# Designing a minibinder for pyridoxamine 5'-phosphate oxidase

The starting design is a 65-residue minibinder that rests its first and third helices against pyridoxamine 5'-phosphate oxidase from Saccharopolyspora. Nothing was measured: all structures and effects here come from computational prediction.

Target: MDVAMSAAEREAFLAEPWIGVLAVHDSRGDRAPLQTPVWYDYQPGGDVAVITGQANLKTRFIRESGRFTLCAQDPASPPRYVSVEGPVVAIDEHVDSGVREAMARRYLEPADVEKYLESTRGMAVDYIVIRMRPEHWSATDYGKLG

Starting design: DPKDEIFKFAKELIKALKEAQKQGEEKSKEIIDYYLKKAFEYAKKNGISRSFVFLIFFDIIDYVY

Co-folded model of the target and the binder:
Amino acid sequence: MDVAMSAAEREAFLAEPWIGVLAVHDSRGDRAPLQTPVWYDYQPGGDVAVITGQANLKTRFIRESGRFTLCAQDPASPPRYVSVEGPVVAIDEHVDSGVREAMARRYLEPADVEKYLESTRGMAVDYIVIRMRPEHWSATDYGKLG
Amino acid sequence: DPKDEIFKFAKELIKALKEAQKQGEEKSKEIIDYYLKKAFEYAKKNGISRSFVFLIFFDIIDYVY
Repeated sequence: MDVAMSAAEREAFLAEPWIGVLAVHDSRGDRAPLQTPVWYDYQPGGDVAVITGQANLKTRFIRESGRFTLCAQDPASPPRYVSVEGPVVAIDEHVDSGVREAMARRYLEPADVEKYLESTRGMAVDYIVIRMRPEHWSATDYGKLG
Repeated sequence: DPKDEIFKFAKELIKALKEAQKQGEEKSKEIIDYYLKKAFEYAKKNGISRSFVFLIFFDIIDYVY
């Protein structure tokens, strides 16, 4: 009895707007990986995109290591999760307004999107987009046990 | 719309963070904590979910951390 998700199942799962946990090697030495929750964008067959601050620790460590892991979970009973890791393939030093809008529409109800974008516009100029190519997956659906 | 105040707090948070940076002050975490507390208190009083508040402030916090 195999709880592993198929390729199609794990991609469909990751395409849903879970809060992801990003994990990256901590270059400061003798430390566990840095982990932070993130919004992310993903469509099946594509790359994982994260919009984040250009000067924070996760960005520094991502630049230094060139790869990260993203884990997303549905904690319902029975639980499901997807963990995926791979190389960074792009860092855009400026966030296109369309990218920021698409991310907001993914996580926010339509009625809230414009107000969110307006309220946060003052910080958007300091954001970057980091894109990772999915390379290694670990994806489990415990609902397959029953 | 009761949610308007949460967006107002988010905008005020960003302004406060920018002003602290302009003055060379390292107070980002204190400023974030102040506005998160205000937003959570307002949300509780007005039937706005904690999840909504976290979602709106999440990206701002992620920028700093």

Binder helix 1 follows the target's stretch from D112 to M123, with salt bridges near the binder's N-terminus. Helix 3 crosses target P37 to W39 and ends beside target T52 and K58. Each mutant is built on the running best and compared with it.

## Helix 3 and the target's strands

What happens when I14V, F58T, D62N and Y65L are made together? The combination is computed to be favorable and becomes the running best. Binder N62 gives up the aspartate's salt bridge with target K58 but hydrogen-bonds to K58, T52 and the backbone of I51. An amide can donate hydrogen bonds as well as accept them, which may suit this site. Binder V14 and T58 touch less of the target than their predecessors, while the backbone of L65 bonds to target N56. No single swap can be credited.

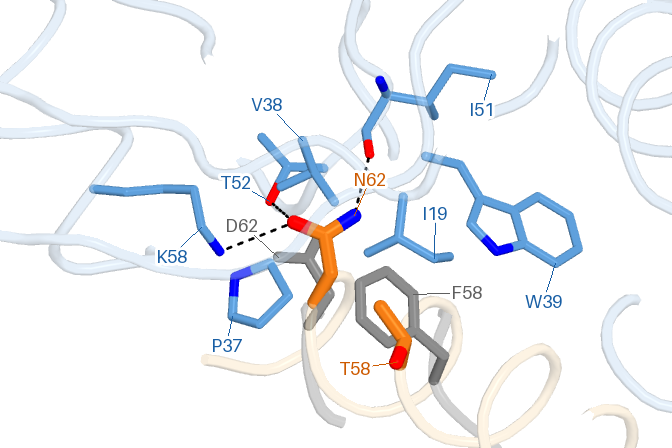
D62N and F58T near target P37, V38, I51, T52 and K58, with old side chains in gray, new ones in orange and target residues in blue. In every panel, a dashed line is a polar contact in that particular model; the description keeps to bonds found in a majority of the models.

Does D59E, in helix 3, change the picture? It is computed to be favorable and is carried forward. The aspartate lay against target W39 and hydrogen-bonded to Y116. Glutamate trades that bond for one to the W39 backbone, probably reached thanks to its extra carbon.

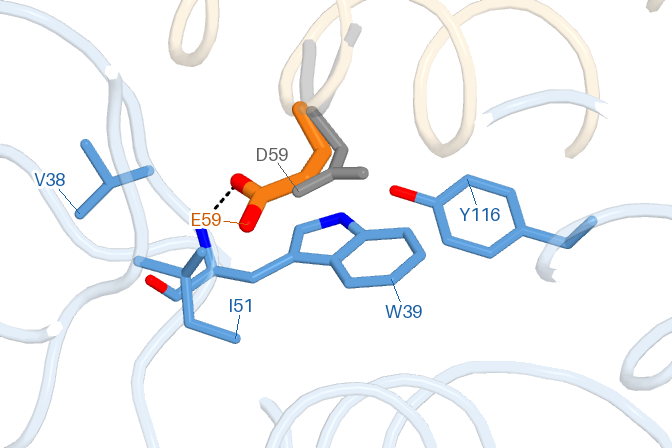
D59E beside target V38, W39, I51 and Y116.

How does F54Y fare in the same helix? The swap is computed to be neutral and is not kept. Phenylalanine leaned on target I19, whereas tyrosine only grazes it and its hydroxyl finds no target partner.

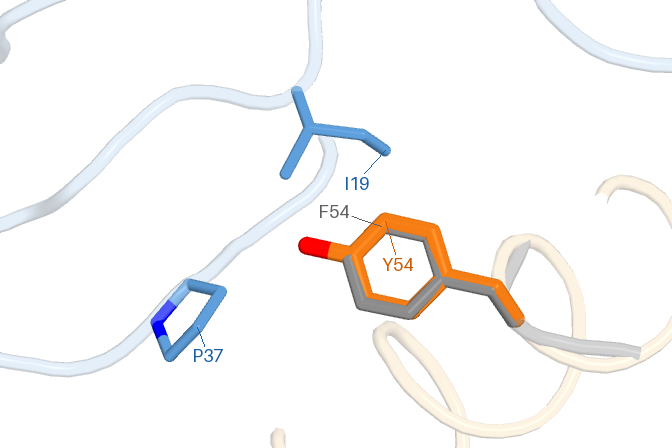
F54Y with target I19 and P37.

## The D112 patch and binder position 62

What does F7V do in helix 1? Its effect is computed to be unfavorable, so F7 stays. The ring covered target K115, Y116 and S119, while valine just brushes S119. A short side chain seems unable to span this surface.

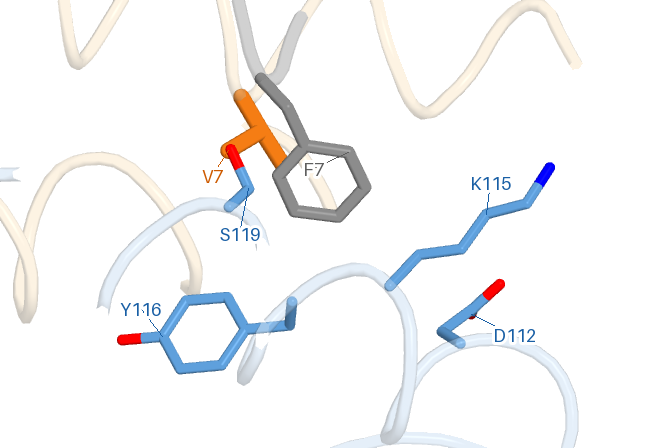
F7V opposite target D112, K115, Y116 and S119.

What comes of N62W, near the end of helix 3? This mutant is computed to be strongly unfavorable. Tryptophan lies against target T36 and P37, without asparagine's side-chain bonds to I51, T52 and K58. Binder E59 also loses its bond to the W39 backbone, suggesting that the bulk disturbs neighboring contacts.

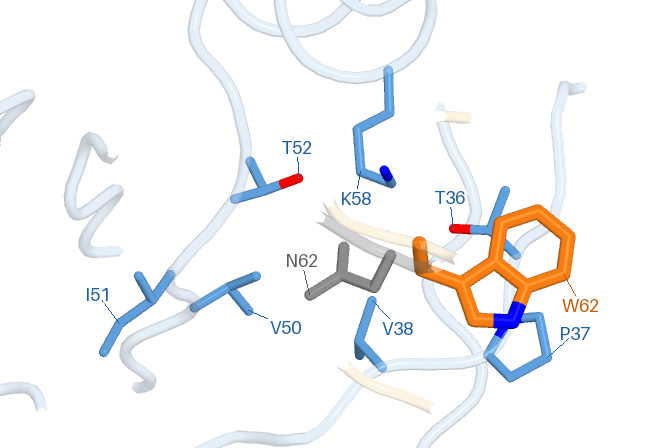
N62W among target T36, P37, I51, T52 and K58.

And K3P, at the start of helix 1? Proline is computed to be unfavorable here. Lysine formed a salt bridge with target D112, which proline hardly reaches. The lost charge pair is the likely cost.

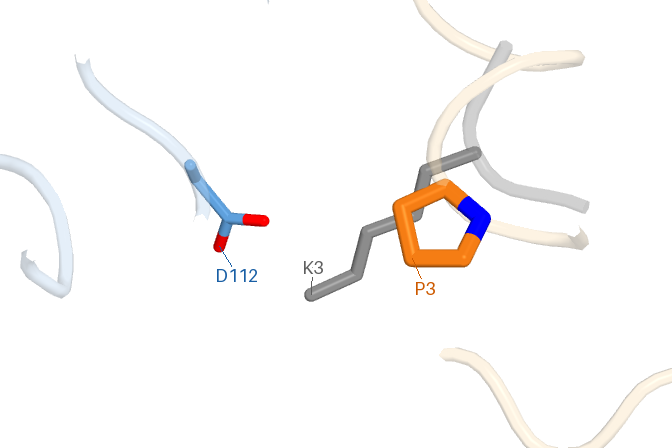
K3P next to target D112.

Where does F52L, in helix 3, leave the design? It is computed to be neutral, and F52 remains. Leucine largely gives up the ring's contact with target D112, and binder I56 loses touch with target L108. Neither loss appears to matter much here.

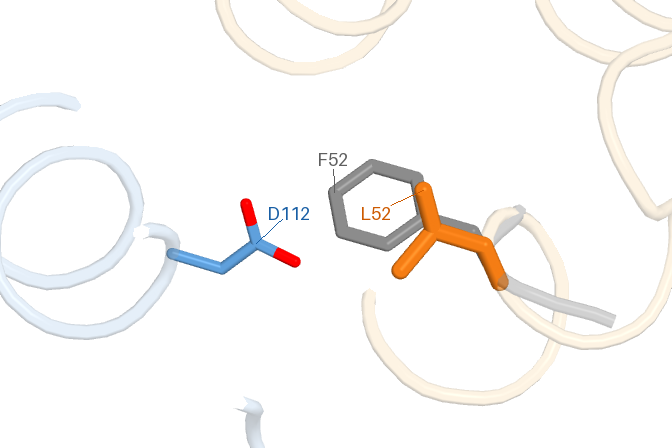
F52L next to target D112.

How does N62H compare? The swap is computed to be highly unfavorable. Histidine still bonds to target K58 and the I51 backbone, but the bonds to T52 disappear, as does binder E59's bond to the W39 backbone. Polarity alone seems insufficient without the right size and geometry.

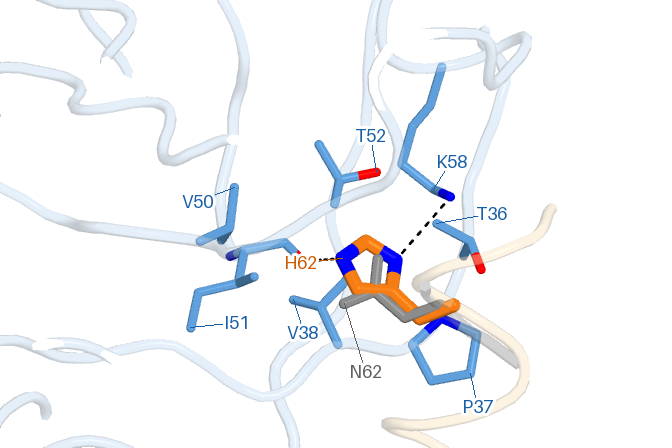
N62H with target V38, I51, T52 and K58.

## The surface from target W39 to M123

What follows from combining V14M, E59Y, Y63L and V64Q? Together they are computed to be very unfavorable, and none is kept. Binder M14 reaches more of the target, adding T120 and Y127, and Q64 bonds to Y127. However, Y59 gives up the bond to target W39's backbone for packing against M103 and Y116, and L63 lacks tyrosine's bond to Y116. This mutant cannot separate their effects.

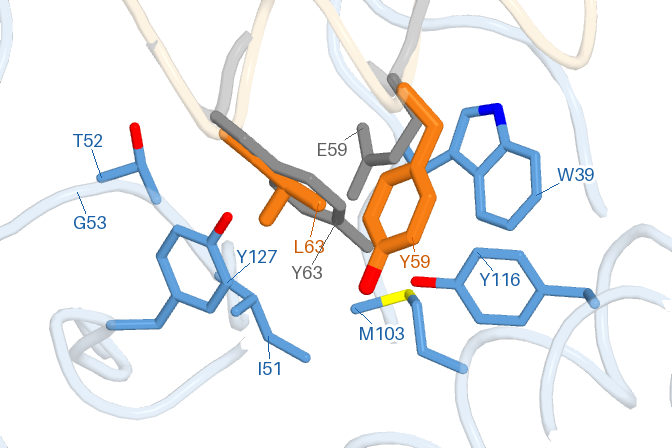
Y63L and E59Y amid target W39, I51, M103, Y116 and Y127.

What about V14F in helix 1? The result is computed to be neutral, so valine stays. Phenylalanine adds target T120 and V125 to valine's contact with M123, but binder I60 loses its own contact with M123. The changes may cancel.

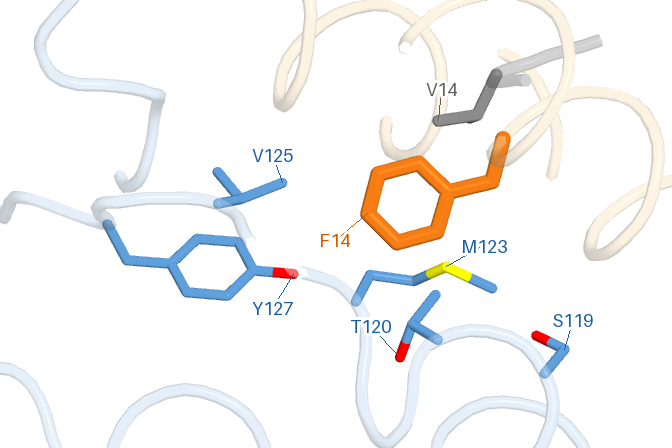
V14F near target T120, M123 and V125.

What is the effect of E59L? Leucine is computed to be strongly unfavorable. It still touches target W39 and adds Y116, but cannot make glutamate's hydrogen bond to the W39 backbone. That probably leaves a polar group on the target without a partner.

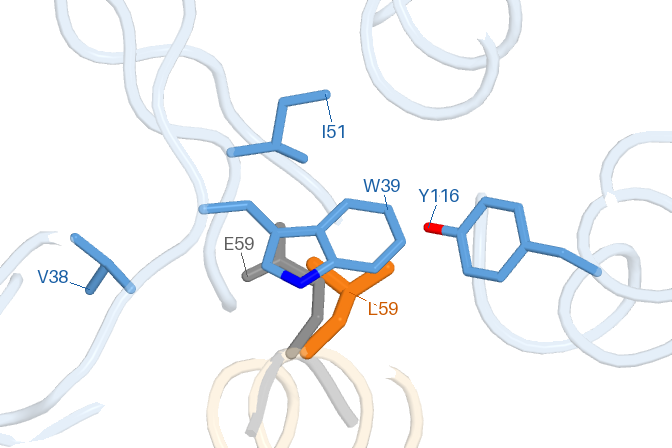
E59L beside target V38, W39, I51 and Y116.

How does the design respond to K11A in helix 1? This swap is computed to be favorable and joins the running best. Lysine touched target S119 and M123, and alanine touches only S119. The contacts do not explain the gain, though alanine's preference for helices could contribute.

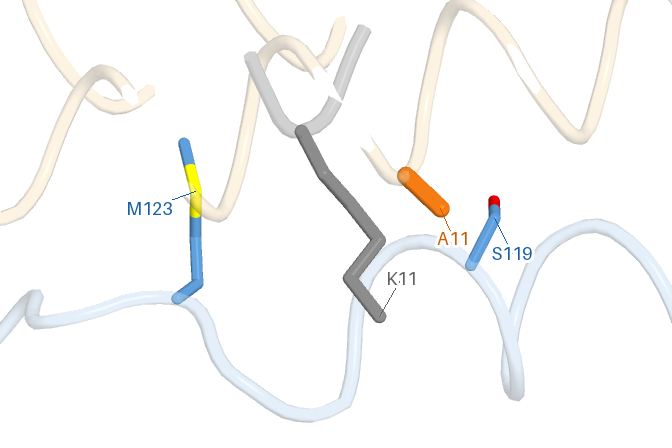
K11A facing target S119 and M123.

Does T58H make a difference in helix 3? It is computed to be neutral, and threonine is retained. Histidine keeps the contacts with target P37 and V38 and adds I19 and W39. Covering more of this patch apparently brings little benefit.

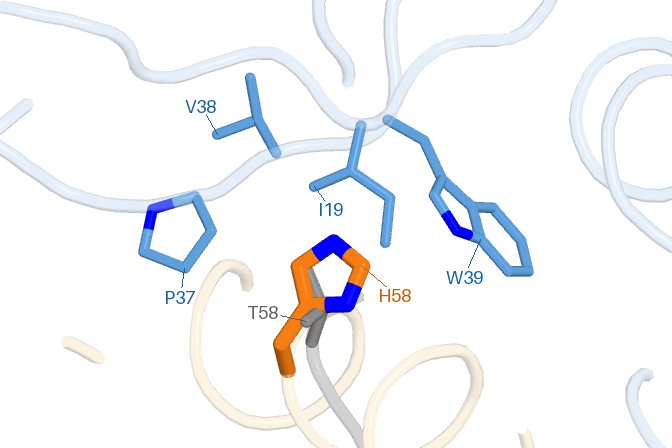
T58H over target I19, P37, V38 and W39.

## The C-terminal turns of helix 3

What does E59Y do by itself? It is computed to be highly unfavorable. Tyrosine lies against target W39, I51, Y116 and Y127, but the bond to the W39 backbone is gone, along with binder N62's bond to the I51 backbone. As with leucine, packing seems a poor substitute. This swap may also account for much of the earlier combination's decline.

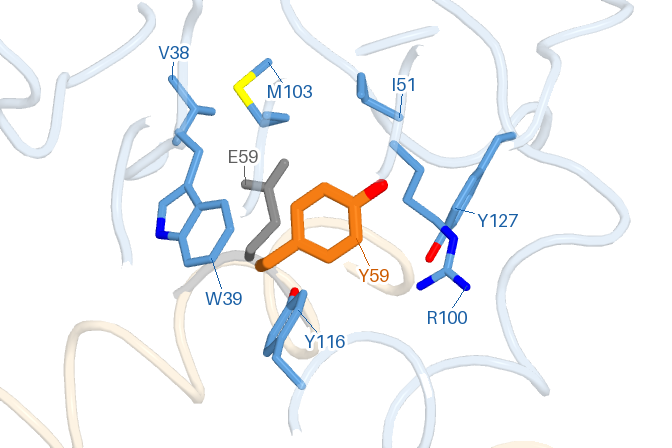
E59Y surrounded by target W39, I51, Y116 and Y127.

How does N62Y turn out? Tyrosine is computed to be very unfavorable. Like tryptophan, it rests on target T36 and P37 and lacks the side-chain bonds to I51, T52 and K58. All three ring replacements also cost binder E59 its bond to W39, which suggests that position 62 needs a compact side chain.

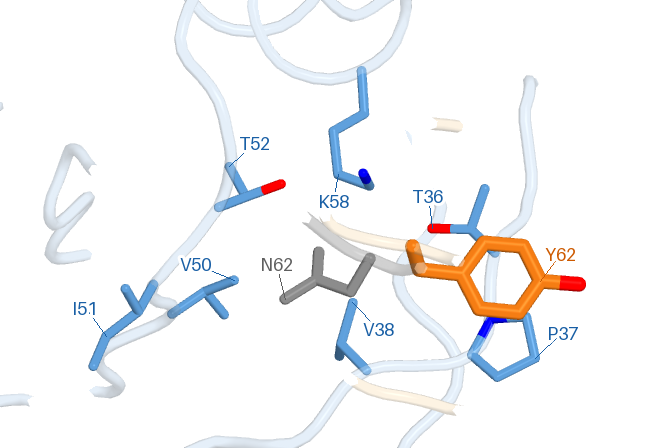
N62Y among target T36, P37, I51, T52 and K58.

What happens with Y63S? The mutant is computed to be neutral, so Y63 stays. Serine loses the packing against target I51 and M123 and the bonds to R100 and Y116, yet still touches Y127. Its backbone keeps the bonds to target G53 and N56, which may matter more than the ring.

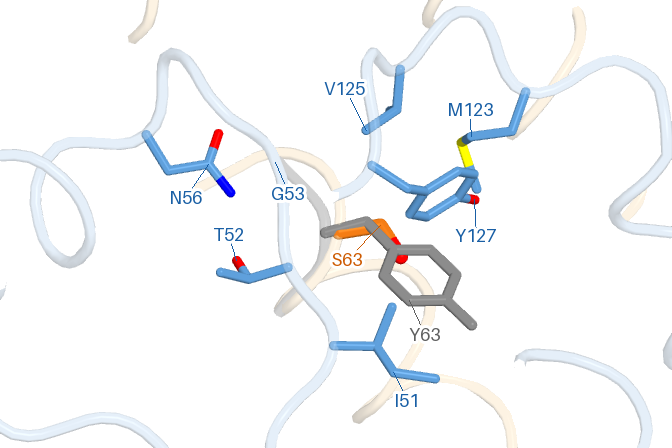
Y63S near target I51, G53, N56, M123 and Y127.

## The whole interface

The best design overall carries K11A, I14V, F58T, D59E, D62N and Y65L. It is computed to be far more favorable than the start, and its interface is predicted with confidence.

Final design: DPKDEIFKFAAELVKALKEAQKQGEEKSKEIIDYYLKKAFEYAKKNGISRSFVFLIFTEIINYVL

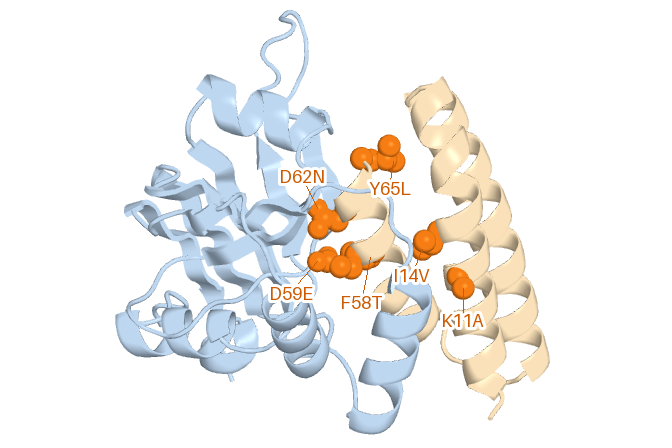
The final complex, with the target in pale blue, the binder in pale orange and side chains that differ from the start as orange spheres.

The predictions favor precise hydrogen bonding from helix 3. Binder position 59 does best with glutamate, which reaches the backbone of target W39. Position 62 does best with a compact polar residue, here asparagine, bonding to target I51, T52 and K58. In helix 1, they favor a large ring at 7 against target K115 and Y116, a positive charge at 3 for target D112, and alanine over lysine at 11.

Binder positions 14, 52, 54, 58 and 63 tolerate the single swaps tried, with 63 keeping its backbone bonds. Binder L55, I56 and I60 supply hydrophobic contacts but were never varied. The predictions argue against leucine or tyrosine at 59, rings at 62, valine at 7 and proline at 3, and especially against trading the hydrogen bonds at 59 and 62 for bulk.